User: A tryptophan sits among charged side chains at the site on my target, the NTP pyrophosphohydrolase MazG putative catalytic core domain-containing protein from Desulfurococcus amylolyticus.

Target: MEREVRELLDLVEPIISFIGEYGRDEDLKDDNWRYACDVVDTLYWVLGEIDTEDFLSDTYLNLEKLKRIVARIERKTGKSFSEFKKRLKK

Starting minibinder: MNKVFSFFFKLLRKLRKLKAAVKNEEVRKEISELQKKARKKLKNLRERFEAGESSEALEAEFEGYKEELEADFEEVKALALEAIAQQ

Folding the sequences together gives this model.
């Protein structure tokens, strides 16, 4: 399990670094490159090399924006997120 | 913008390697604090870049604090190497 994480890091991290070091501005705005950067951060988080607070603040995972989307859906549909979440746990 | 990303990726990689070699918890905390500072500055520049702010303006702002980060790194590196020597 940790071995598989390190293997994926060894594959992806050099790629995102090469692009970061030599890329044009359009390469550095590429959504797949940004996603790959966040995957690398996630893998370091799994390995305990980045703490949870830094991981959540650094990646494209924007929990506040997602919470606003949830609230909008609740207002428009009347569906409750907290009730929905309780059903998933069961 | 590659100069900005290149600098921060190299800085964060060096800090990660130092932290992996250091057992002293106070020094590990100093490394982590610089990692947080660097990540916060990179995130700010990256988000503005993705929102369309001028690369020229972002690079100029980066140059304004690049030397501070380099000095911070040399200070943390010295602490890390001293701690490693005592392990």
């Amino acid at each position: 399990m940790e071995r598989e994480v390190r293997e994926l890091l060894d594959l992806v991290e050099p790629i995102i670094s090469f692009i970061g070091e030599y890329g044009r501005d359009e390469d550095l705005k590429d959504d797949n490159w940004r996603y790959a950067c966040d995957v690398v951060d996630t893998l370091y988080w799994v390995l305990g090399e980045i703490d949870t607070e830094d991981f959540l603040s650094d990646t494209y995972l924007n929990l506040e924006k997602l919470k606003r989307i949830v609230a909008r859906i609740e207002r428009k549909t009347g569906k409750s997120f907290s009730e929905f979440k309780k059903r998933l746990k069961k | 913008m590659n100069k900005v990303f290149s600098f921060f990726f190299k800085l964060l990689r060096k800090l990660r390697k130092l932290k992996a070699a250091v057992k002293n918890e106070e020094v590990r905390k100093e490394i982590s604090e610089l990692q947080k500072k660097a990540r916060k500055k990179l995130k700010n520049l990256r988000e503005r870049f993705e929102a369309g702010e001028s690369s020229e303006a972002l690079e100029a702002e980066f140059e304004g604090y690049k030397e501070e980060l380099e000095a911070d790194f040399e200070e943390v590196k010295a602490l890390a190497l001293e701690a490693i020597a005592q392990q």

How are mutations of this binder judged?

Model: Each mutant is compared with the reference, the best design so far. All structures and outcomes come from computation, not experiment.

User: How does Glu25 to Pro, with Phe49 to Trp and Ala57 to Asp, compare?

Model: It probably underperforms the reference. Binder Phe49 rests against target Asp25, Leu28 and Lys29, while the other two positions make no lasting contact. The mutant has no reliable placement, so contacts cannot identify the cause.

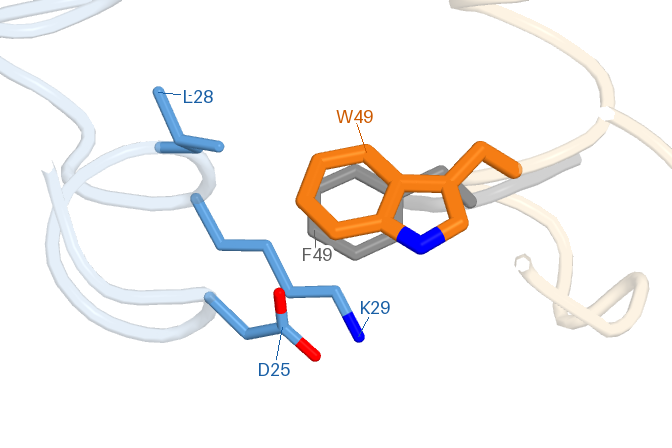
Phe49 to Trp, with the old side chain gray, the new one orange, and target Asp25, Leu28 and Lys29 blue. The close-ups each come from a single predicted structure, whose polar contacts are dashed; the text goes by what most predictions agree on, which may be fewer bonds.

User: What is predicted for Met1 to Asn with Arg46 to Asp?

Model: Decline, and a large one. Originally, binder Met1 hydrogen-bonds through its backbone to target Asp25, and binder Arg46 lies against the similarly charged target Arg34. The mutant's position is uncertain, and neither mutation can be blamed alone.

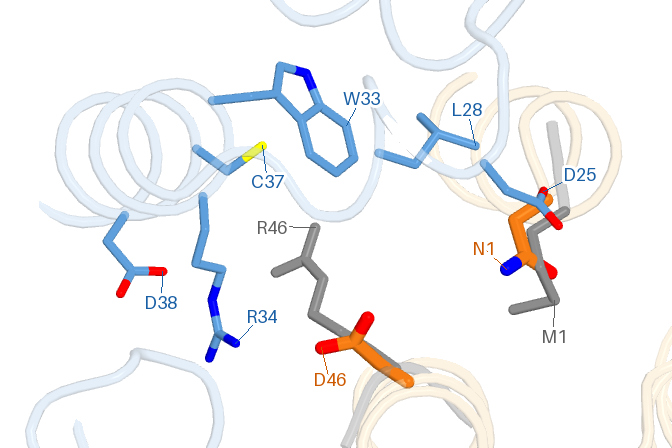
Arg46 to Asp and Met1 to Asn, overlaid on the earlier pose, with target Asp25, Trp33 and Arg34.

User: Would Phe49 to Trp alone bind better or worse?

Model: Worse than the reference, by prediction, again without a dependable pose. The larger ring may fit poorly against target Asp25, Leu28 and Lys29.

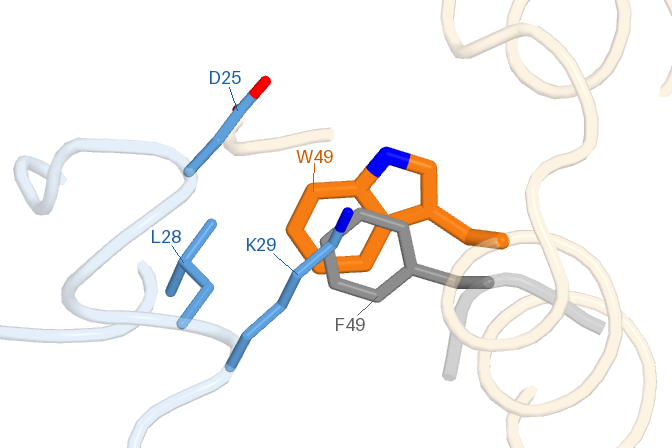
Phe49 to Trp beside target Asp25, Leu28 and Lys29.

User: Does combining Phe5 to Tyr, Arg16 to Tyr and Lys77 to Glu loosen the hold?

Model: No, the predicted hold becomes firmer, and this is the new reference. Binder position 16 trades a salt bridge with target Glu13 for a hydrogen bond to target Arg6, its ring lying against target Tyr44 and Glu49. Binder Tyr5 keeps the packing against target Gly20, Leu28 and Trp33, and binder Glu77 has no stable partner. Binder Asn2 also gains hydrogen bonds to the target backbone at Gly20 and Gly23. This mutant alone cannot apportion the credit.

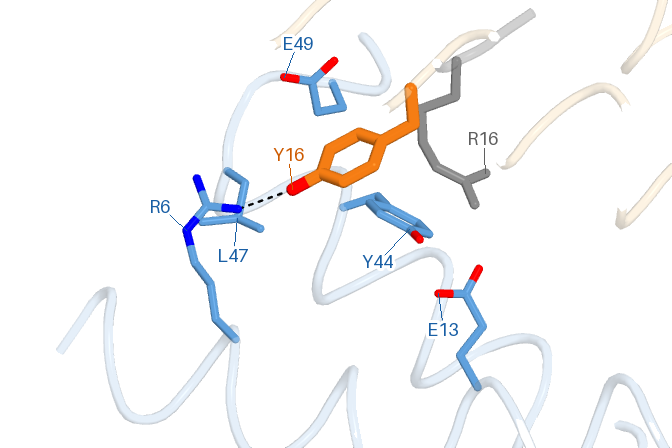
Arg16 to Tyr among target Arg6, Glu13, Tyr44 and Glu49.

User: Does Ser32 to Lys with Phe49 to Trp improve affinity?

Model: No, computed affinity drops. Binder Lys32 gains a salt bridge to target Asp51 and binder Trp49 keeps the old ring's neighbours, but binder Ser55 loses its hydrogen bond to target Asp25.

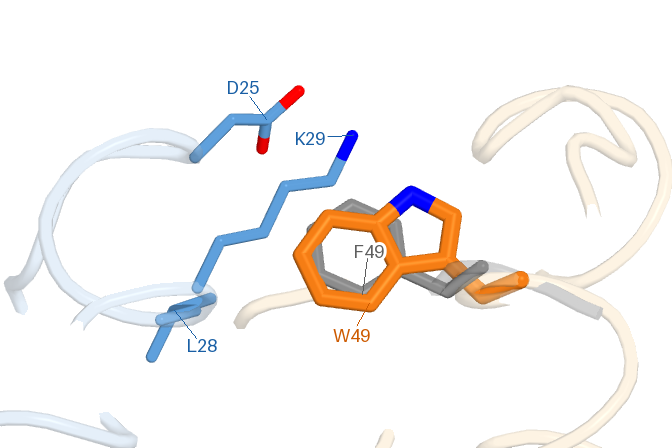
Phe49 to Trp with target Asp25, Leu28 and Lys29.

User: What happens when the current reference carries only Phe49 to Trp?

Model: Binding is expected to deteriorate. The bond from binder Ser55 to target Asp25 disappears again, suggesting that the bulky indole disturbs this corner.

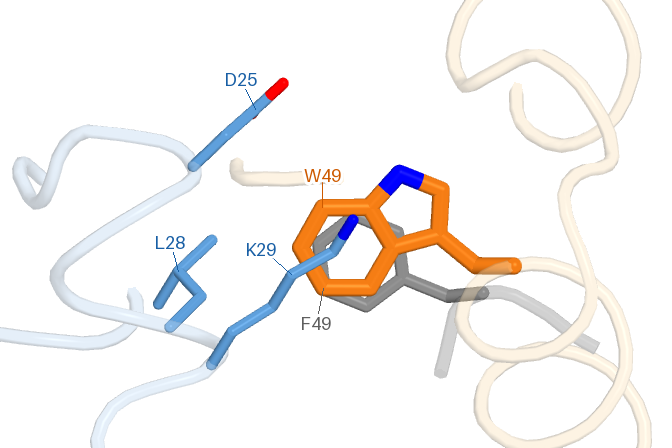
Phe49 to Trp near target Asp25, Leu28 and Lys29.

User: Evaluate Ser32 to Lys with Arg46 to Asp.

Model: It probably outperforms the reference, and both mutations carry forward. Binder Asp46 forms a salt bridge with target Arg34, replacing a pairing of like charges. Binder Lys32 reaches target Asp51 and the backbone of target Gly48, which serine does not. Better charge matching plausibly outweighs the salt bridges lost by binder Arg39. Both mutations also occur in earlier losing mutants, so their company seems to matter.

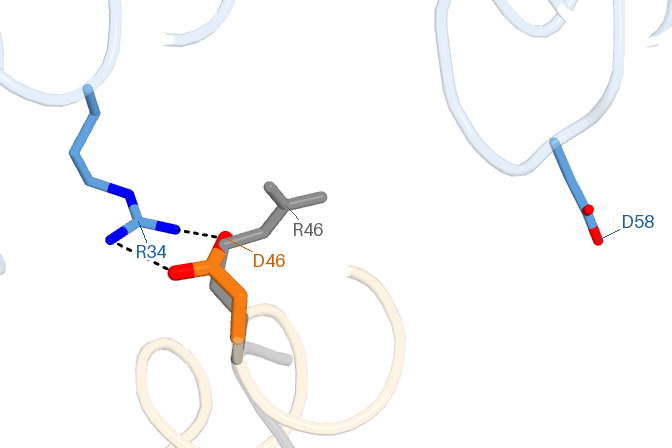
Arg46 to Asp with target Arg34 and Asp58.

User: What is the predicted consequence of Lys17 to Glu?

Model: Improvement, making this the reference. Neither side chain touches the target steadily, so the effect looks indirect. Binder Arg13 gains a salt bridge to target Asp10, and binder Tyr16 now meets target Leu9. Perhaps the glutamate, one helical turn from that arginine, helps orient it.

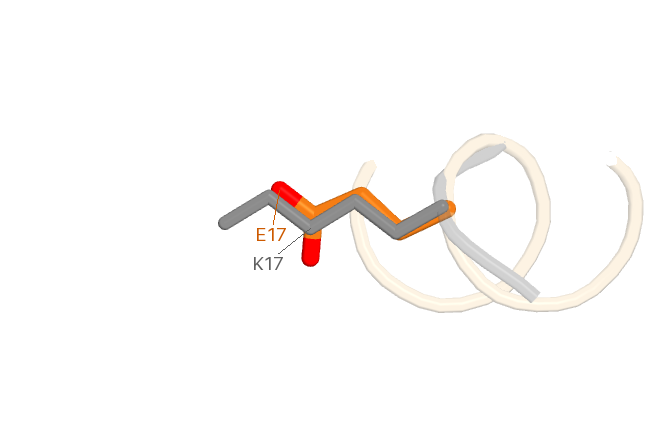
Lys17 to Glu, with no target residue near enough to draw.

User: Is Asn2 to Arg with Tyr5 to Phe better or worse?

Model: Far worse than the reference, as modelled. Binder Asn2 hydrogen-bonds to the target backbone at Gly20, Glu21 and Gly23, whereas arginine merely leans on target Glu21 and Tyr22. Binder Phe5 retains the ring's partners. That casts suspicion on the arginine without isolating it.

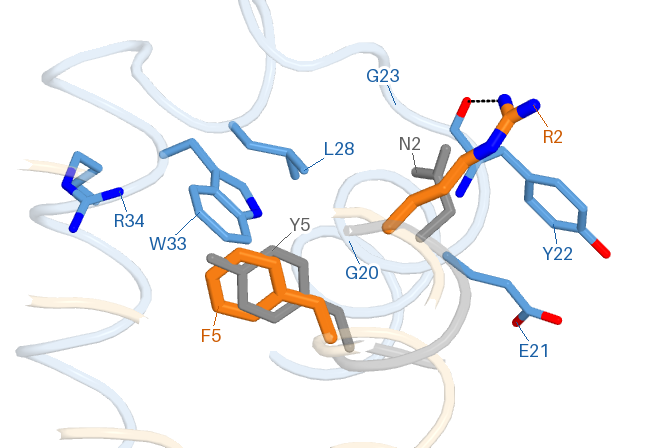
Asn2 to Arg and Tyr5 to Phe with target Gly20, Glu21, Gly23 and Trp33.

User: Does Tyr16 to Arg reduce the hold?

Model: Yes, the modelled hold is reduced. Arginine recovers the salt bridge to target Glu13 but gives up target Arg6 and Leu9. This reversal supports tyrosine in its own right, probably because a ring with a hydroxyl suits this partly nonpolar patch.

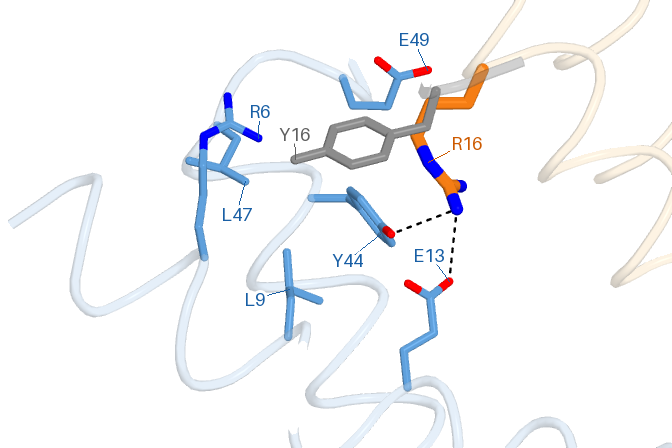
Tyr16 to Arg among target Arg6, Leu9, Glu13 and Tyr44.

User: Does Tyr16 to Glu raise affinity?

Model: No, predicted affinity drops sharply. The ring's packing and its hydrogen bond to target Arg6 vanish, and the new negative charge sits near target Glu49, which likely repels it.

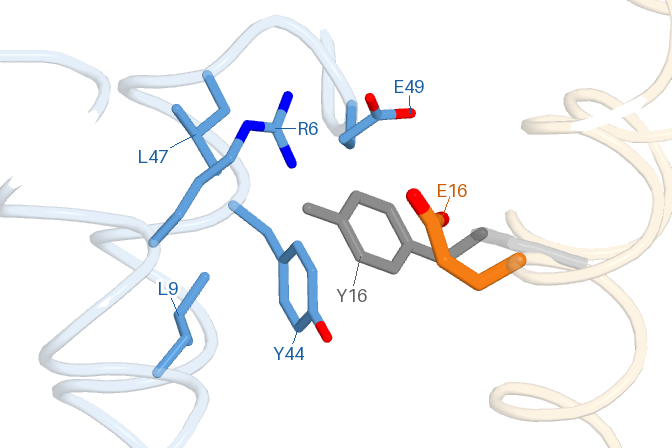
Tyr16 to Glu among target Arg6, Leu9, Tyr44 and Glu49.

User: What happens with Arg13 to Lys?

Model: Binding is predicted to deteriorate greatly. Binder Arg13 bridges target Asp10 and Glu13, while lysine keeps only the latter. The charge is unchanged, so the reach and breadth of arginine's guanidinium group seem to matter.

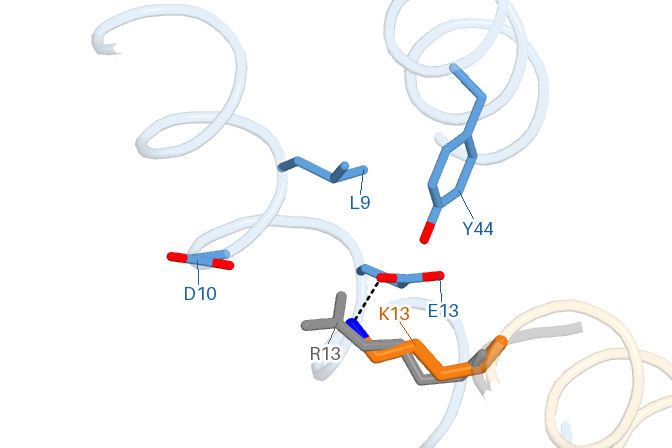
Arg13 to Lys with target Asp10 and Glu13.

User: How do Ser6 to Ala, Glu47 to Asn and Phe49 to Tyr fare together?

Model: The mutant probably matches the reference, which stays. Binder Ala6 still touches target Glu21, and binder position 47 loses only glancing contacts. Binder Tyr49 hydrogen-bonds to target Asp25 while resting against target Leu28 and Lys29, so a single ring with a hydroxyl appears tolerated.

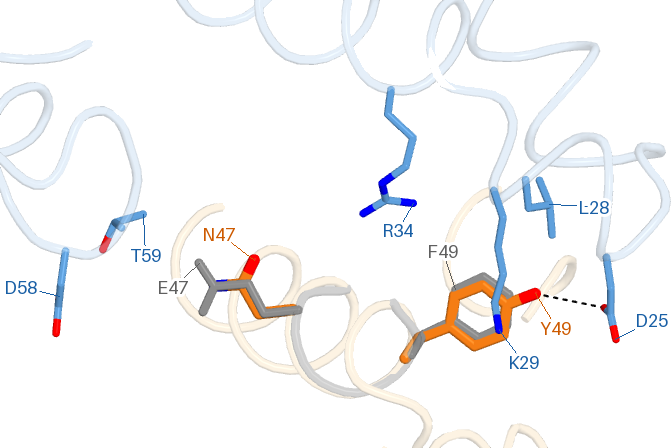
Phe49 to Tyr and Glu47 to Asn with target Asp25, Leu28, Lys29, Asp58 and Thr59.

User: Give a verdict on the expected effect of Gln35 to Lys.

Model: Decline. A hydrogen bond to target Glu49 becomes a salt bridge plus a backbone bond, which looks attractive. However, binder Lys32 loses its bond to target Gly48 and binder Tyr16 leaves target Leu9. Those losses may outweigh the gain, though the contacts give no clear explanation.

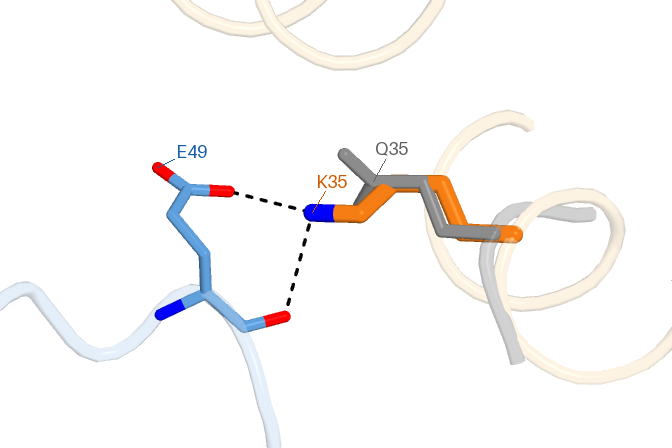
Gln35 to Lys beside target Glu49.

User: Would Asn2 to Glu, Phe9 to Leu and Lys32 to Leu together bind better or worse?

Model: Much worse, by prediction, with no trustworthy placement. The mutant replaces the asparagine that bonds to the target backbone, the ring against target Ser17 and Trp33, and the charge paired with target Asp51. Any of these could contribute.

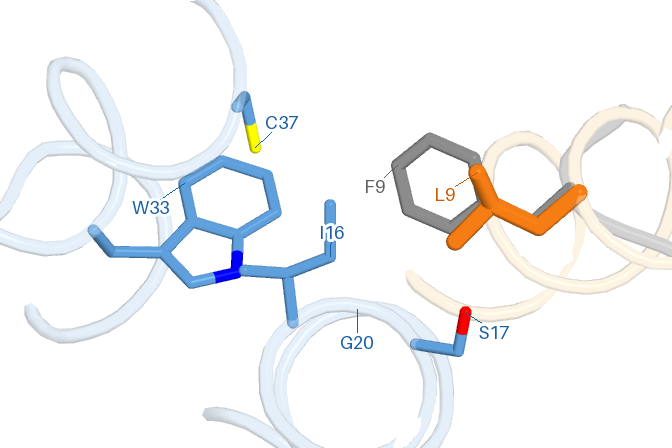
Phe9 to Leu, overlaid on the earlier pose, with target Ser17, Gly20 and Trp33.

User: Do Arg13 to Glu, Tyr16 to Phe and Glu50 to Arg weaken the hold?

Model: Yes, the computed hold is greatly reduced, and the binder shifts. Binder position 13 loses its salt bridges, and binder Phe16 lacks the hydroxyl for bonding to target Arg6. Binder Arg50 reaches the target backbone at Leu28 and Lys29, but sets a positive charge beside target Arg34, formerly a salt-bridge partner. Their separate costs are unknown.

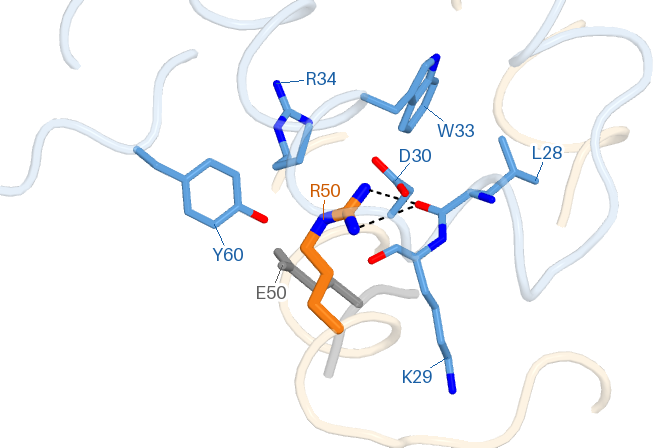
Glu50 to Arg with target Leu28, Lys29 and Arg34.

User: What happens to binding with Asn2 to Arg and Lys32 to Ser?

Model: It is expected to deteriorate badly. Binder Arg2 again touches the target without asparagine's hydrogen bonds, and binder Ser32 seems too short to reach target Gly48 and Asp51. Both losses may matter.

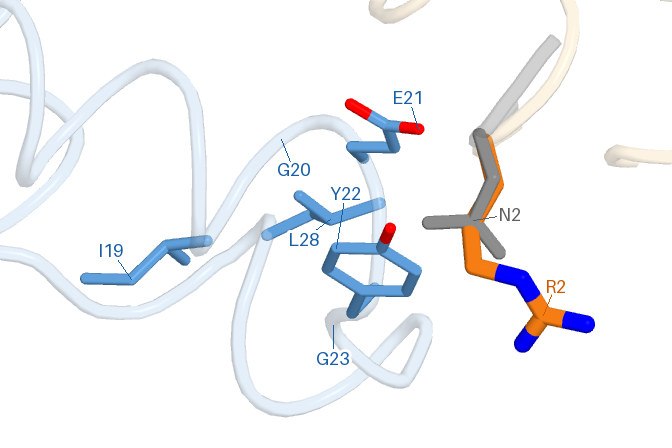
Asn2 to Arg beside target Gly20, Glu21, Tyr22 and Gly23.

User: Which design is best overall?

Model: The one carrying Phe5 to Tyr, Arg16 to Tyr, Lys17 to Glu, Ser32 to Lys, Arg46 to Asp and Lys77 to Glu. It is predicted to bind far better than the start, with a confidently modelled interface.

Final design: MNKVYSFFFKLLRKLYELKAAVKNEEVRKEIKELQKKARKKLKNLDERFEAGESSEALEAEFEGYKEELEADFEEVEALALEAIAQQ

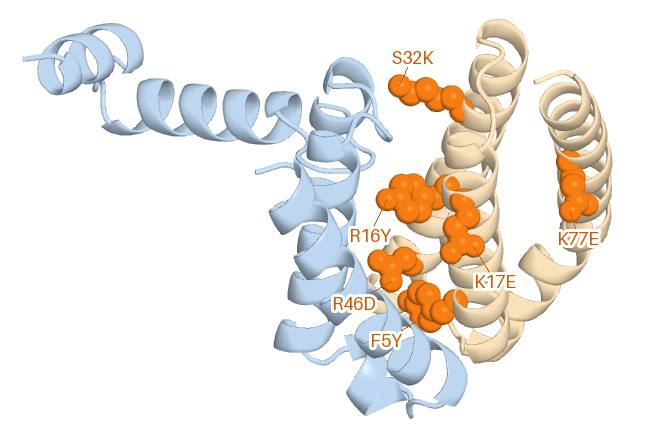
The final complex, with the target pale blue, the binder pale orange and side chains that differ from the start as orange spheres.

User: What does this target want from a binder?

Model: On the binder's first helix, the predictions most clearly favor Arg13, spanning target Asp10 and Glu13, and Tyr16, combining packing with a hydrogen bond to target Arg6. Binder Glu17 seems to help indirectly. Combined mutants also suggest keeping binder Asn2 for bonding to the target backbone, and aromatic rings at binder positions 5 and 9 against target Trp33.

On the second helix, they favor a single ring at binder position 49, glutamine over lysine at 35 and, judging from combined mutants, complementary charges: binder Lys32 facing target Asp51, and binder Asp46 and Glu50 facing target Arg34.

They disfavor binders with tryptophan at 49, lysine at 13, or arginine and especially glutamate at 16. Less certainly, they argue against long charged side chains at binder position 2 and positive charges beside target Arg34.